# Designing a minibinder for a Mycoplasma nuclease

The target, a Mycoplasma nuclease (possibly one domain of it): MKWLKLIPLLSIPLSTLSCTVNFSQYSKYKLNSYFVADGDTIYAYIDKVKVGIRFYGIDTPETKKSNNSVADLENFFAQKAKAEVIKLLNKQPIKIVKITEDKYKRWVCKVFSNNDKDIALHLLESGLARVKYISKSRKNINYWTNNYENIQYLNELKKSENQAKTTKKGLWFYGERKVFYKK

The starting design, a 63-residue helical minibinder: MKSKLSEEEREDFEFAIRYLSLAKNKDKGGSFGDEDQELVKDFTKDDSKSALKVLIHLLKKLQ

Co-folded model of the target and the binder:
Amino acid sequence: MKWLKLIPLLSIPLSTLSCTVNFSQYSKYKLNSYFVADGDTIYAYIDKVKVGIRFYGIDTPETKKSNNSVADLENFFAQKAKAEVIKLLNKQPIKIVKITEDKYKRWVCKVFSNNDKDIALHLLESGLARVKYISKSRKNINYWTNNYENIQYLNELKKSENQAKTTKKGLWFYGERKVFYKK
Amino acid sequence: MKSKLSEEEREDFEFAIRYLSLAKNKDKGGSFGDEDQELVKDFTKDDSKSALKVLIHLLKKLQ
């Protein structure tokens, strides 16, 4: 007499699967070609436009004009970070997830190697970067986020950074203040 | 006679040696493999100086 209710989808609806990871609203791109500029920046052509891509949630040491001591150690680790990115990406295709743009119109992205390794997490684990430019605090309005996905990413970033700190990897062997020099 | 350098210090020593070797080869107009070419593209005198200072520091610890 009565037939079964329709199959609601043996499946969890696609929207329900989106809800289990449900905050991934960001555009995703596969890049076959790019240039590594430094430890936290690459360049690529996206829709025929040259785009700077900054790795989300980290800061790597930067090349600076020399002063007598701390600048040299920062520059050394800046080049080590760049070399690690070149090695990790290995001129293979990569995936990026665009989170936002910075004030210089660079894309701020999560970046994944062809083996799906998150570049930012790897650099943190290696002691070649620090967590920066992502915050749950409204006091950091330019880098503030209340997005669940980004808050979970911040937790991952801090976990990787803490692992490097506790094992004194990379820059943490010398200390943050000796590597990240400010004038 | 064995080194007292930590694993991290040995990695920094090896990178400093590689870095100076690449800088010397660039100054001679040498060629590079693909990975090294991308790294050396923007080398400056300050890059060699920073590597040398780290290397000298680590060599002093071996005494």

The site runs along a target helix bearing N75, F76, Q79, K80, K82, A83 and I86. Around it lie the target's strand residues F35 and V36, loop residues D72, L73, K91 and K169, and helical F173 and Y174. Every structure and binding outcome here is computed, not measured. All mutations are in the binder, and each variant is built from and compared with the best design so far.

## R18F + E35A

Q: R18 in helix 1 grazes target A83, and E35 in helix 2 rests against target I86 and K87. What does R18F + E35A do?

A: The variant is expected to be a stronger binder, and both mutations carry forward. F18 makes no lasting contact and A35 only brushes target I86, while binder S50 gains a hydrogen bond to target D72 and binder A51 meets target F76. The binder may settle differently, but neither mutation can be credited alone.

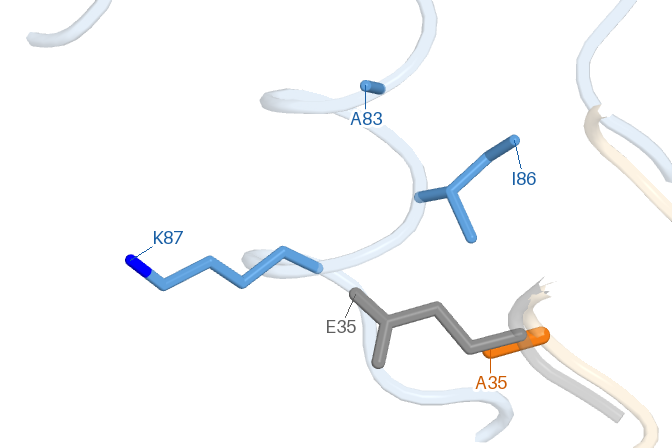
E35A near target A83, I86 and K87, with the old side chain gray, the new one orange and target residues blue. Each close-up shows one of several predicted models, with close polar atoms joined by dashes; the text goes by what most predictions agree on, which may be fewer bonds.

## F15M + E38T

Q: F15 in helix 1 lies against target F76, Q79, K80 and A83. E38 in helix 2 touches target F35, V36 and I86, hydrogen-bonds to the V36 backbone and forms a salt bridge with target K91. How does F15M + E38T fare?

A: It is predicted to diminish binding sharply, and no reliable complex emerges. Methionine lacks the ring's broad face and threonine lacks glutamate's reach; either could be responsible.

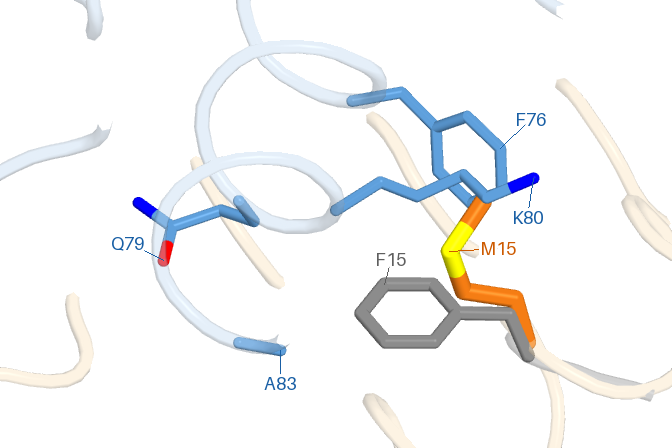
F15M, laid onto the earlier pose, with target F76, Q79, K80 and A83.

## V54Q

Q: V54 in helix 3 touches target F76. What follows from V54Q?

A: This mutation is expected to hurt badly, leaving the binder's placement uncertain. A polar amide probably suits this aromatic surface poorly, since burying it costs hydrogen bonds to water.

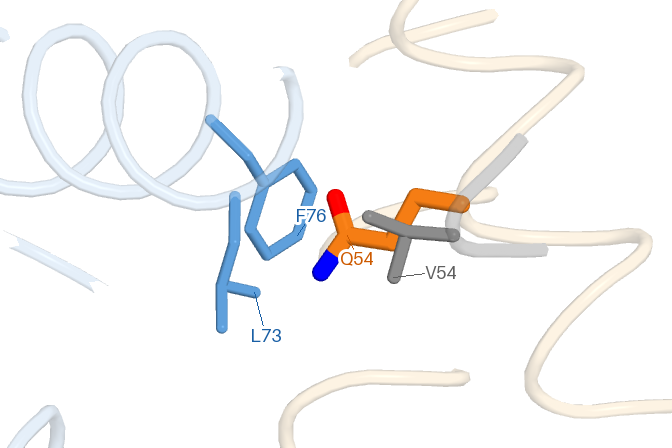
V54Q, laid onto the earlier pose, with target L73 and F76.

## E9D

Q: E9 in helix 1 leans on target F173. Does E9D, which keeps the charge, matter?

A: The variant is expected to be a weaker binder, with no dependable docking. Aspartate is one carbon shorter and less favorable in helices, so it may reach the ring less well or loosen helix 1.

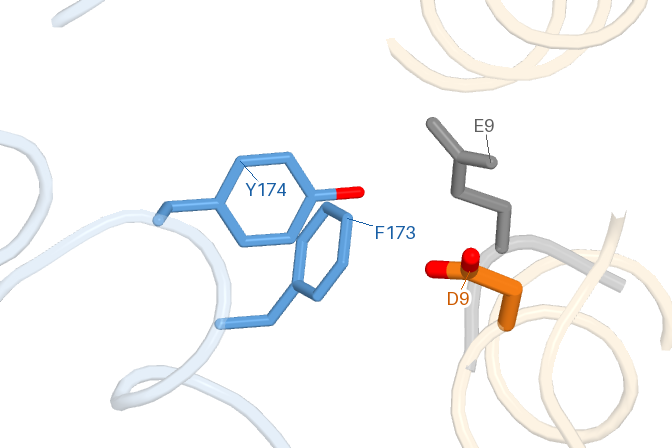
E9D beside target F173 and Y174.

## A35V + E38D

Q: Binder A35 skims target I86, while E38 links the target's V36 backbone and K91. What about A35V + E38D?

A: The pair is expected to hurt greatly, and the model cannot place the binder with confidence. Aspartate may fall short of glutamate's partners, and branched valine may crowd the interface or strain helix 2.

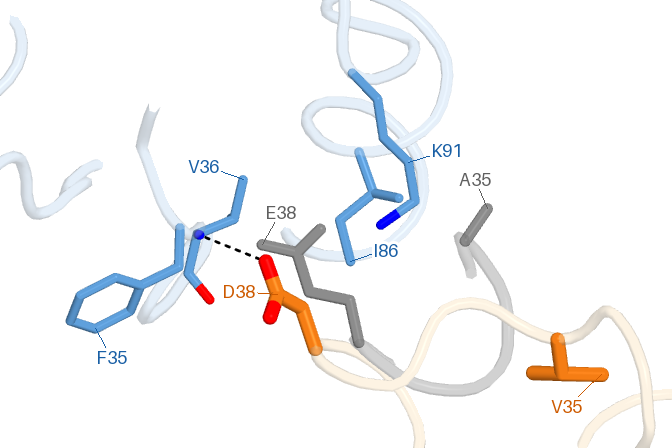
A35V + E38D with target F35, V36, I86 and K91.

## Y19E + A51S

Q: Y19 in helix 1 sits against target Q79, and A51 in helix 3 against target F76. What is the effect of Y19E + A51S?

A: A far weaker binder is expected, without a trustworthy pose. Both mutations add polarity near the middle of the site, plausibly at the expense of nonpolar packing.

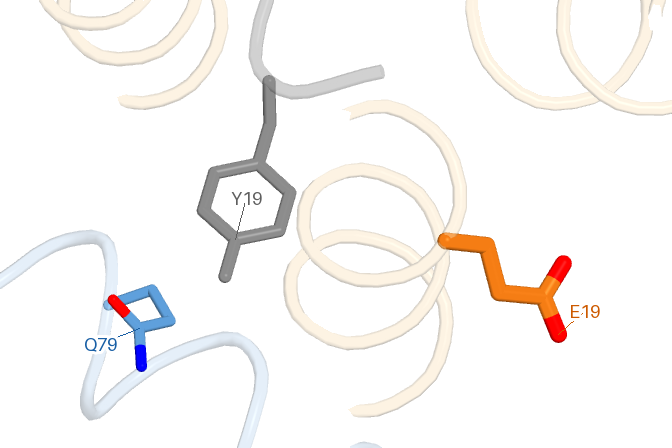
Y19E, laid onto the earlier pose, beside target Q79.

## F15R + D46P

Q: Binder F15 covers target F76, Q79, K80 and A83, and D46 in helix 3 touches target K64. How does F15R + D46P compare?

A: It is predicted to diminish binding severely, and the docking becomes unreliable. Arginine would bring positive charge near target K80, while proline removes an acid near target K64 and restricts the backbone. Either might explain the loss.

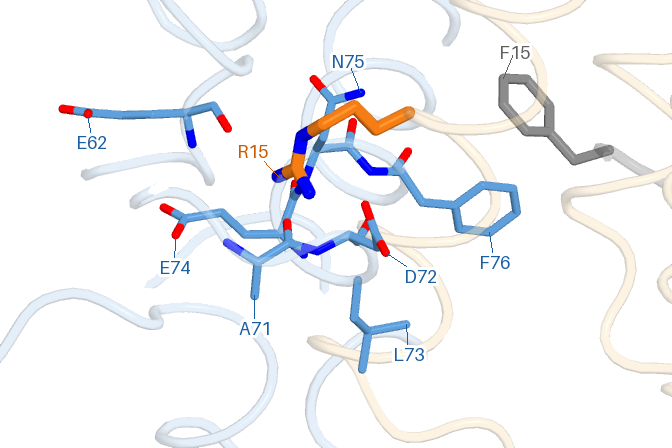
F15R, laid onto the earlier pose, with target residues including D72, L73, N75 and F76.

## L52A + V54M

Q: In helix 3, L52 has no consistent target contact and V54 meets target F76. What does L52A + V54M bring?

A: A much stronger binder is expected, and both mutations are kept. M54 touches target Y174 as well as F76, while A52 stays off the interface. Binder Y19 gains a hydrogen bond to target Q79, and binder S50 bonds to the target's D72 backbone and replaces A51 against target F76. Methionine's long, flexible, nonpolar chain plausibly fits between the aromatic rings, though L52A may also contribute.

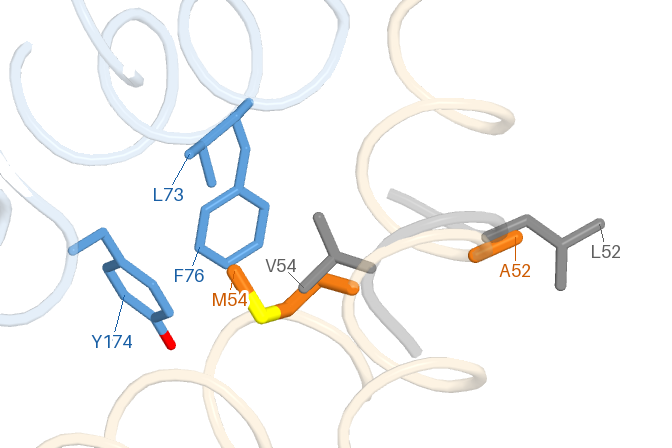
L52A + V54M, with target L73, F76 and Y174.

## A16H

Q: A16 in helix 1 nestles against target F76. What happens with A16H?

A: The mutation is expected to hurt a great deal, and no convincing complex forms. The space that holds a methyl group is probably too tight for a polar ring.

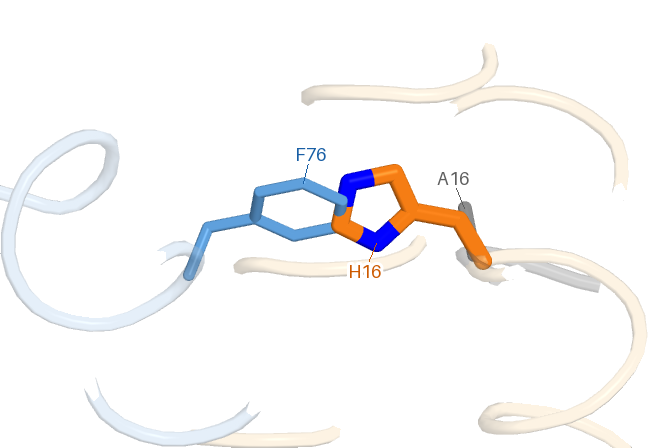
A16H, laid onto the earlier pose, beside target F76.

## D47S + M54V

Q: In helix 3, D47 hydrogen-bonds to target N75 and Q79, and M54 contacts target F76 and Y174. Where does D47S + M54V lead?

A: The variant is expected to be a much weaker binder, and its position is unresolved. Serine is unlikely to bridge both amides, and valine did not reach target Y174 earlier. Their separate costs are unknown.

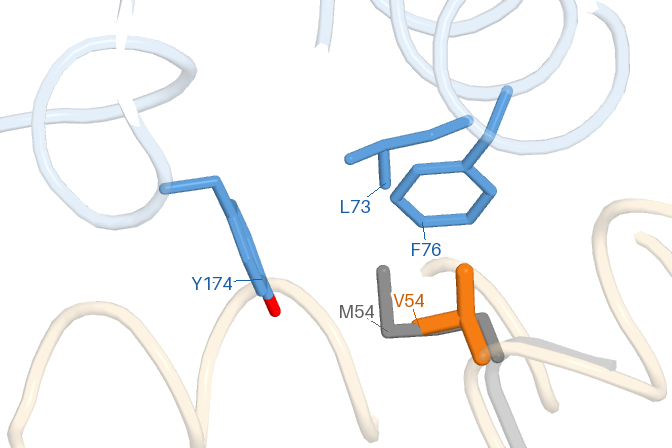
M54V with target L73, F76 and Y174.

## L39V + K53L

Q: L39 in helix 2 fits against target K82, A83 and I86, and K53 in helix 3 forms a salt bridge with target D72. What comes of L39V + K53L?

A: Together they are predicted to diminish binding steeply. V39 keeps target A83 and I86 but loses K82, and L53 touches target D72 without pairing charges. Binder E38 also loses its packing against target V36. New contacts from binder D34 and K41 to target K91 and F35, respectively, apparently cannot compensate.

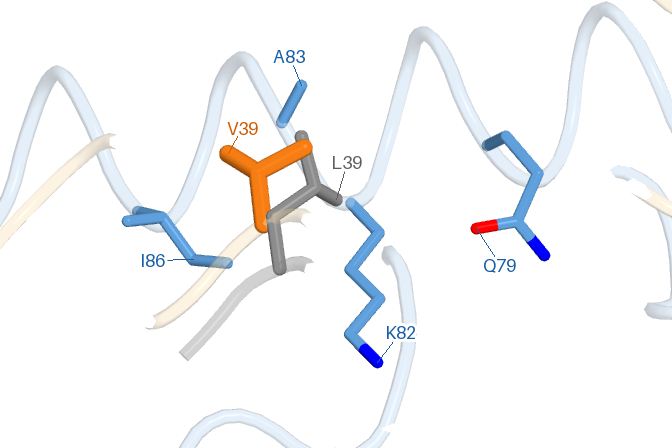
L39V with target Q79, K82, A83 and I86.

## L39Y + M54I

Q: Binder L39 touches target K82, A83 and I86, and M54 spans target F76 and Y174. How does L39Y + M54I do?

A: The pair is expected to hurt heavily, with no credible binding geometry. Tyrosine may be too bulky for leucine's niche, and isoleucine, though nonpolar, may lack methionine's reach.

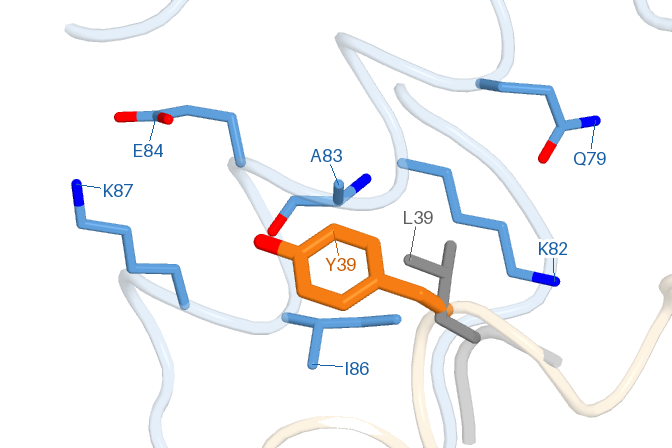
L39Y, laid onto the earlier pose, with target residues including K82, A83 and I86.

## E38Q + A51I

Q: Binder E38 engages target V36, I86 and K91, while A51 now just grazes target F76. What does E38Q + A51I change?

A: Predicted binding is about the same, so the best design so far stands. Q38 retains only target I86, whereas I51 presses against target F76 and Q79. Among other shifts, binder A16 loses target F76 and binder D34 gains target K91. Gains may offset losses, and the salt bridge at position 38 appears dispensable in this combination.

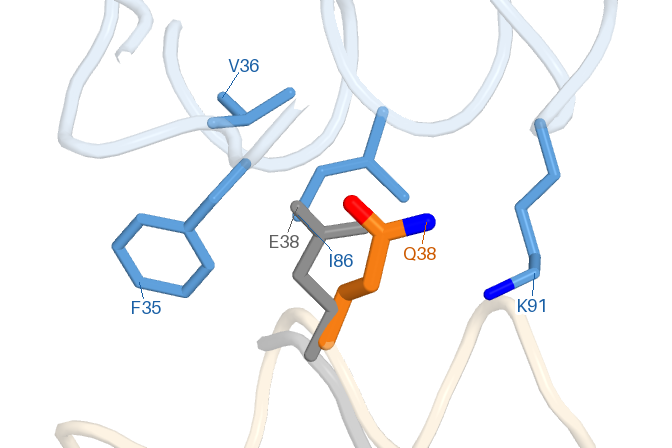
E38Q with target F35, V36, I86 and K91.

## F15M + M54A

Q: Binder F15 and M54 both contact target F76, with F15 extending to target A83 and M54 to target Y174. What is the result of F15M + M54A?

A: A far weaker binder is expected, and the model finds no secure placement. Both mutations remove nonpolar surface around target F76, a likely cause, though their shares cannot be separated.

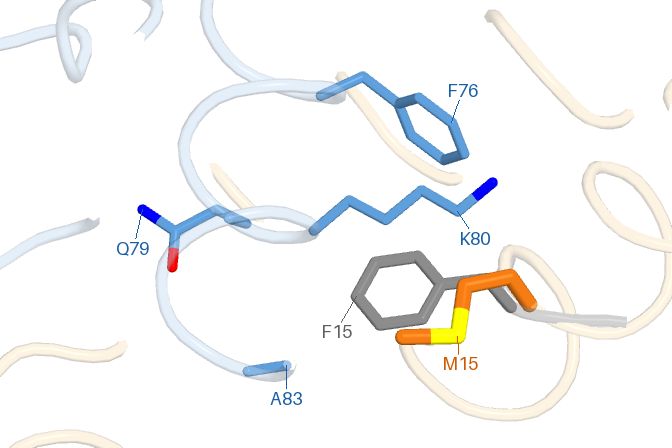
F15M, laid onto the earlier pose, with target F76, Q79, K80 and A83.

## F18R

Q: F18 in helix 1 makes no regular contact with the target. What does F18R, restoring the starting residue, do?

A: It is predicted to boost binding greatly and carries forward. R18 also stays clear of the target. Binder Y19 moves its hydrogen bond from target Q79 to N75 and meets target F76, and binder E38 adds a backbone hydrogen bond to target K82. Binder E8 loses its polar links to target K169 and G170. Arginine may suit an exposed position better, but the contacts do not clearly explain so large a gain.

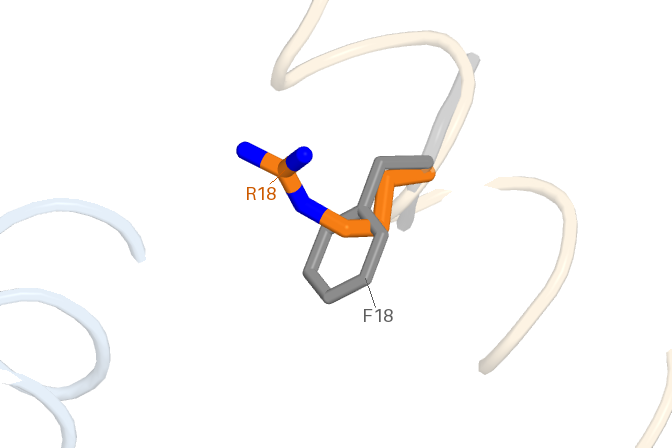
F18R, with no target residue close enough to be drawn.

## E11D + L59I

Q: E11 in helix 1 forms a salt bridge with target K169, and L59 in helix 3 lies away from the interface. What about E11D + L59I?

A: The pair is expected neither to help nor to hurt appreciably, and is not kept. D11 pairs with target K80 instead, and I59 remains out of contact. One salt bridge seems to substitute for another.

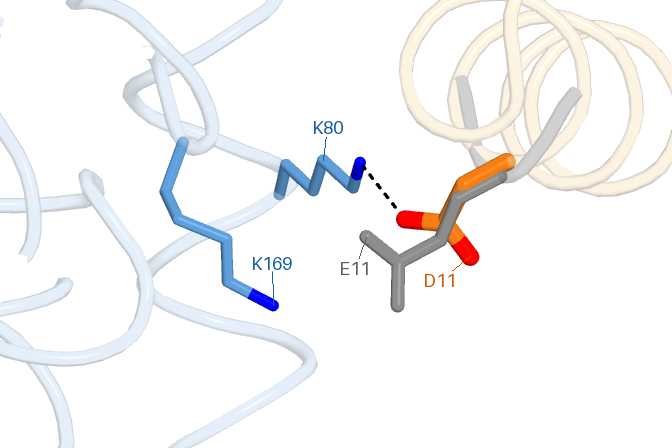
E11D with target K80 and K169.

## E8T + D46Q

Q: E8 in helix 1 touches target K169, and D46 in helix 3 touches target K64. How does E8T + D46Q turn out?

A: The variant is expected to be a weaker binder. T8 hydrogen-bonds to the target's K168 backbone and contacts target K169 and F173, but Q46 only brushes its neighbors, and binder M54 loses target L73. Removing acids near target lysines may cost more than the new contacts return.

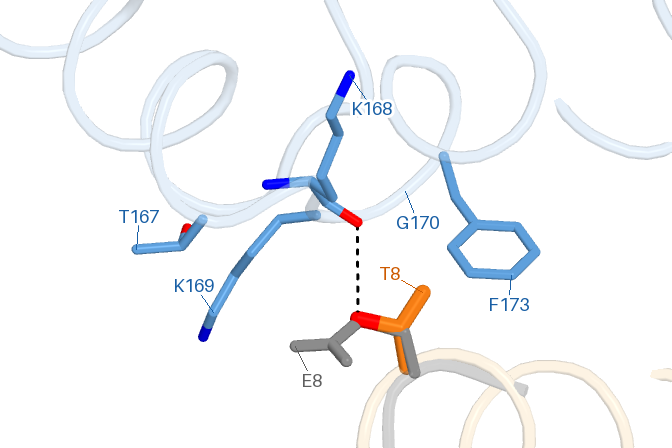
E8T with target T167, K168, K169, G170 and F173.

## The final design

The best design overall carries E35A + L52A + V54M. It is expected to be a much stronger binder than the start, and its interface is predicted with confidence.

Its sequence: MKSKLSEEEREDFEFAIRYLSLAKNKDKGGSFGDADQELVKDFTKDDSKSAAKMLIHLLKKLQ

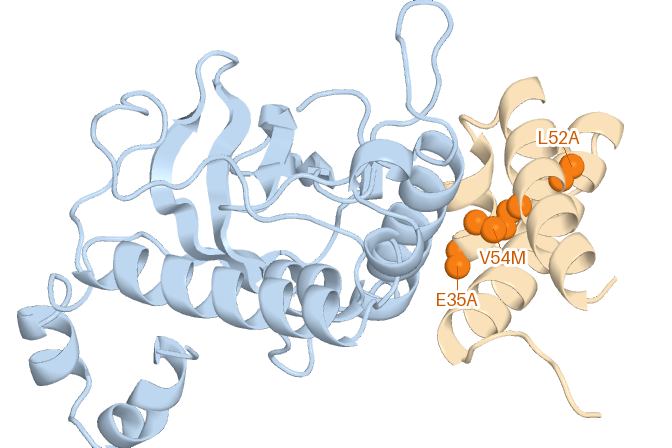
The final complex, with the target pale blue, the binder pale orange and side chains that differ from the start as orange spheres.

## What this target wants

The predictions favor a nonpolar cluster around target F76: aromatic rings at binder positions 15 and 19, a small alanine at 16, and methionine at 54 reaching target L73 and Y174. Binder L39 adds a medium-sized nonpolar contact with target K82, A83 and I86.

Around that cluster, the modelled interface uses complementary polar groups. Binder D12 pairs with target K80, E38 with target K91 and K53 with target D72, while D47 hydrogen-bonds to target N75 and Q79. Glutamate is preferred to aspartate at binder position 9, whereas either acid seems acceptable at 11. Off the interface, arginine is favored over phenylalanine at 18.

The predictions argue against bulk at binder position 16 and a polar amide at 54. With less certainty, because the mutations came in pairs, they also discourage removing the rings at 15 and 19, shortening 38 or 54, resizing 39, and stripping the acids that face target lysines at 8 and 46.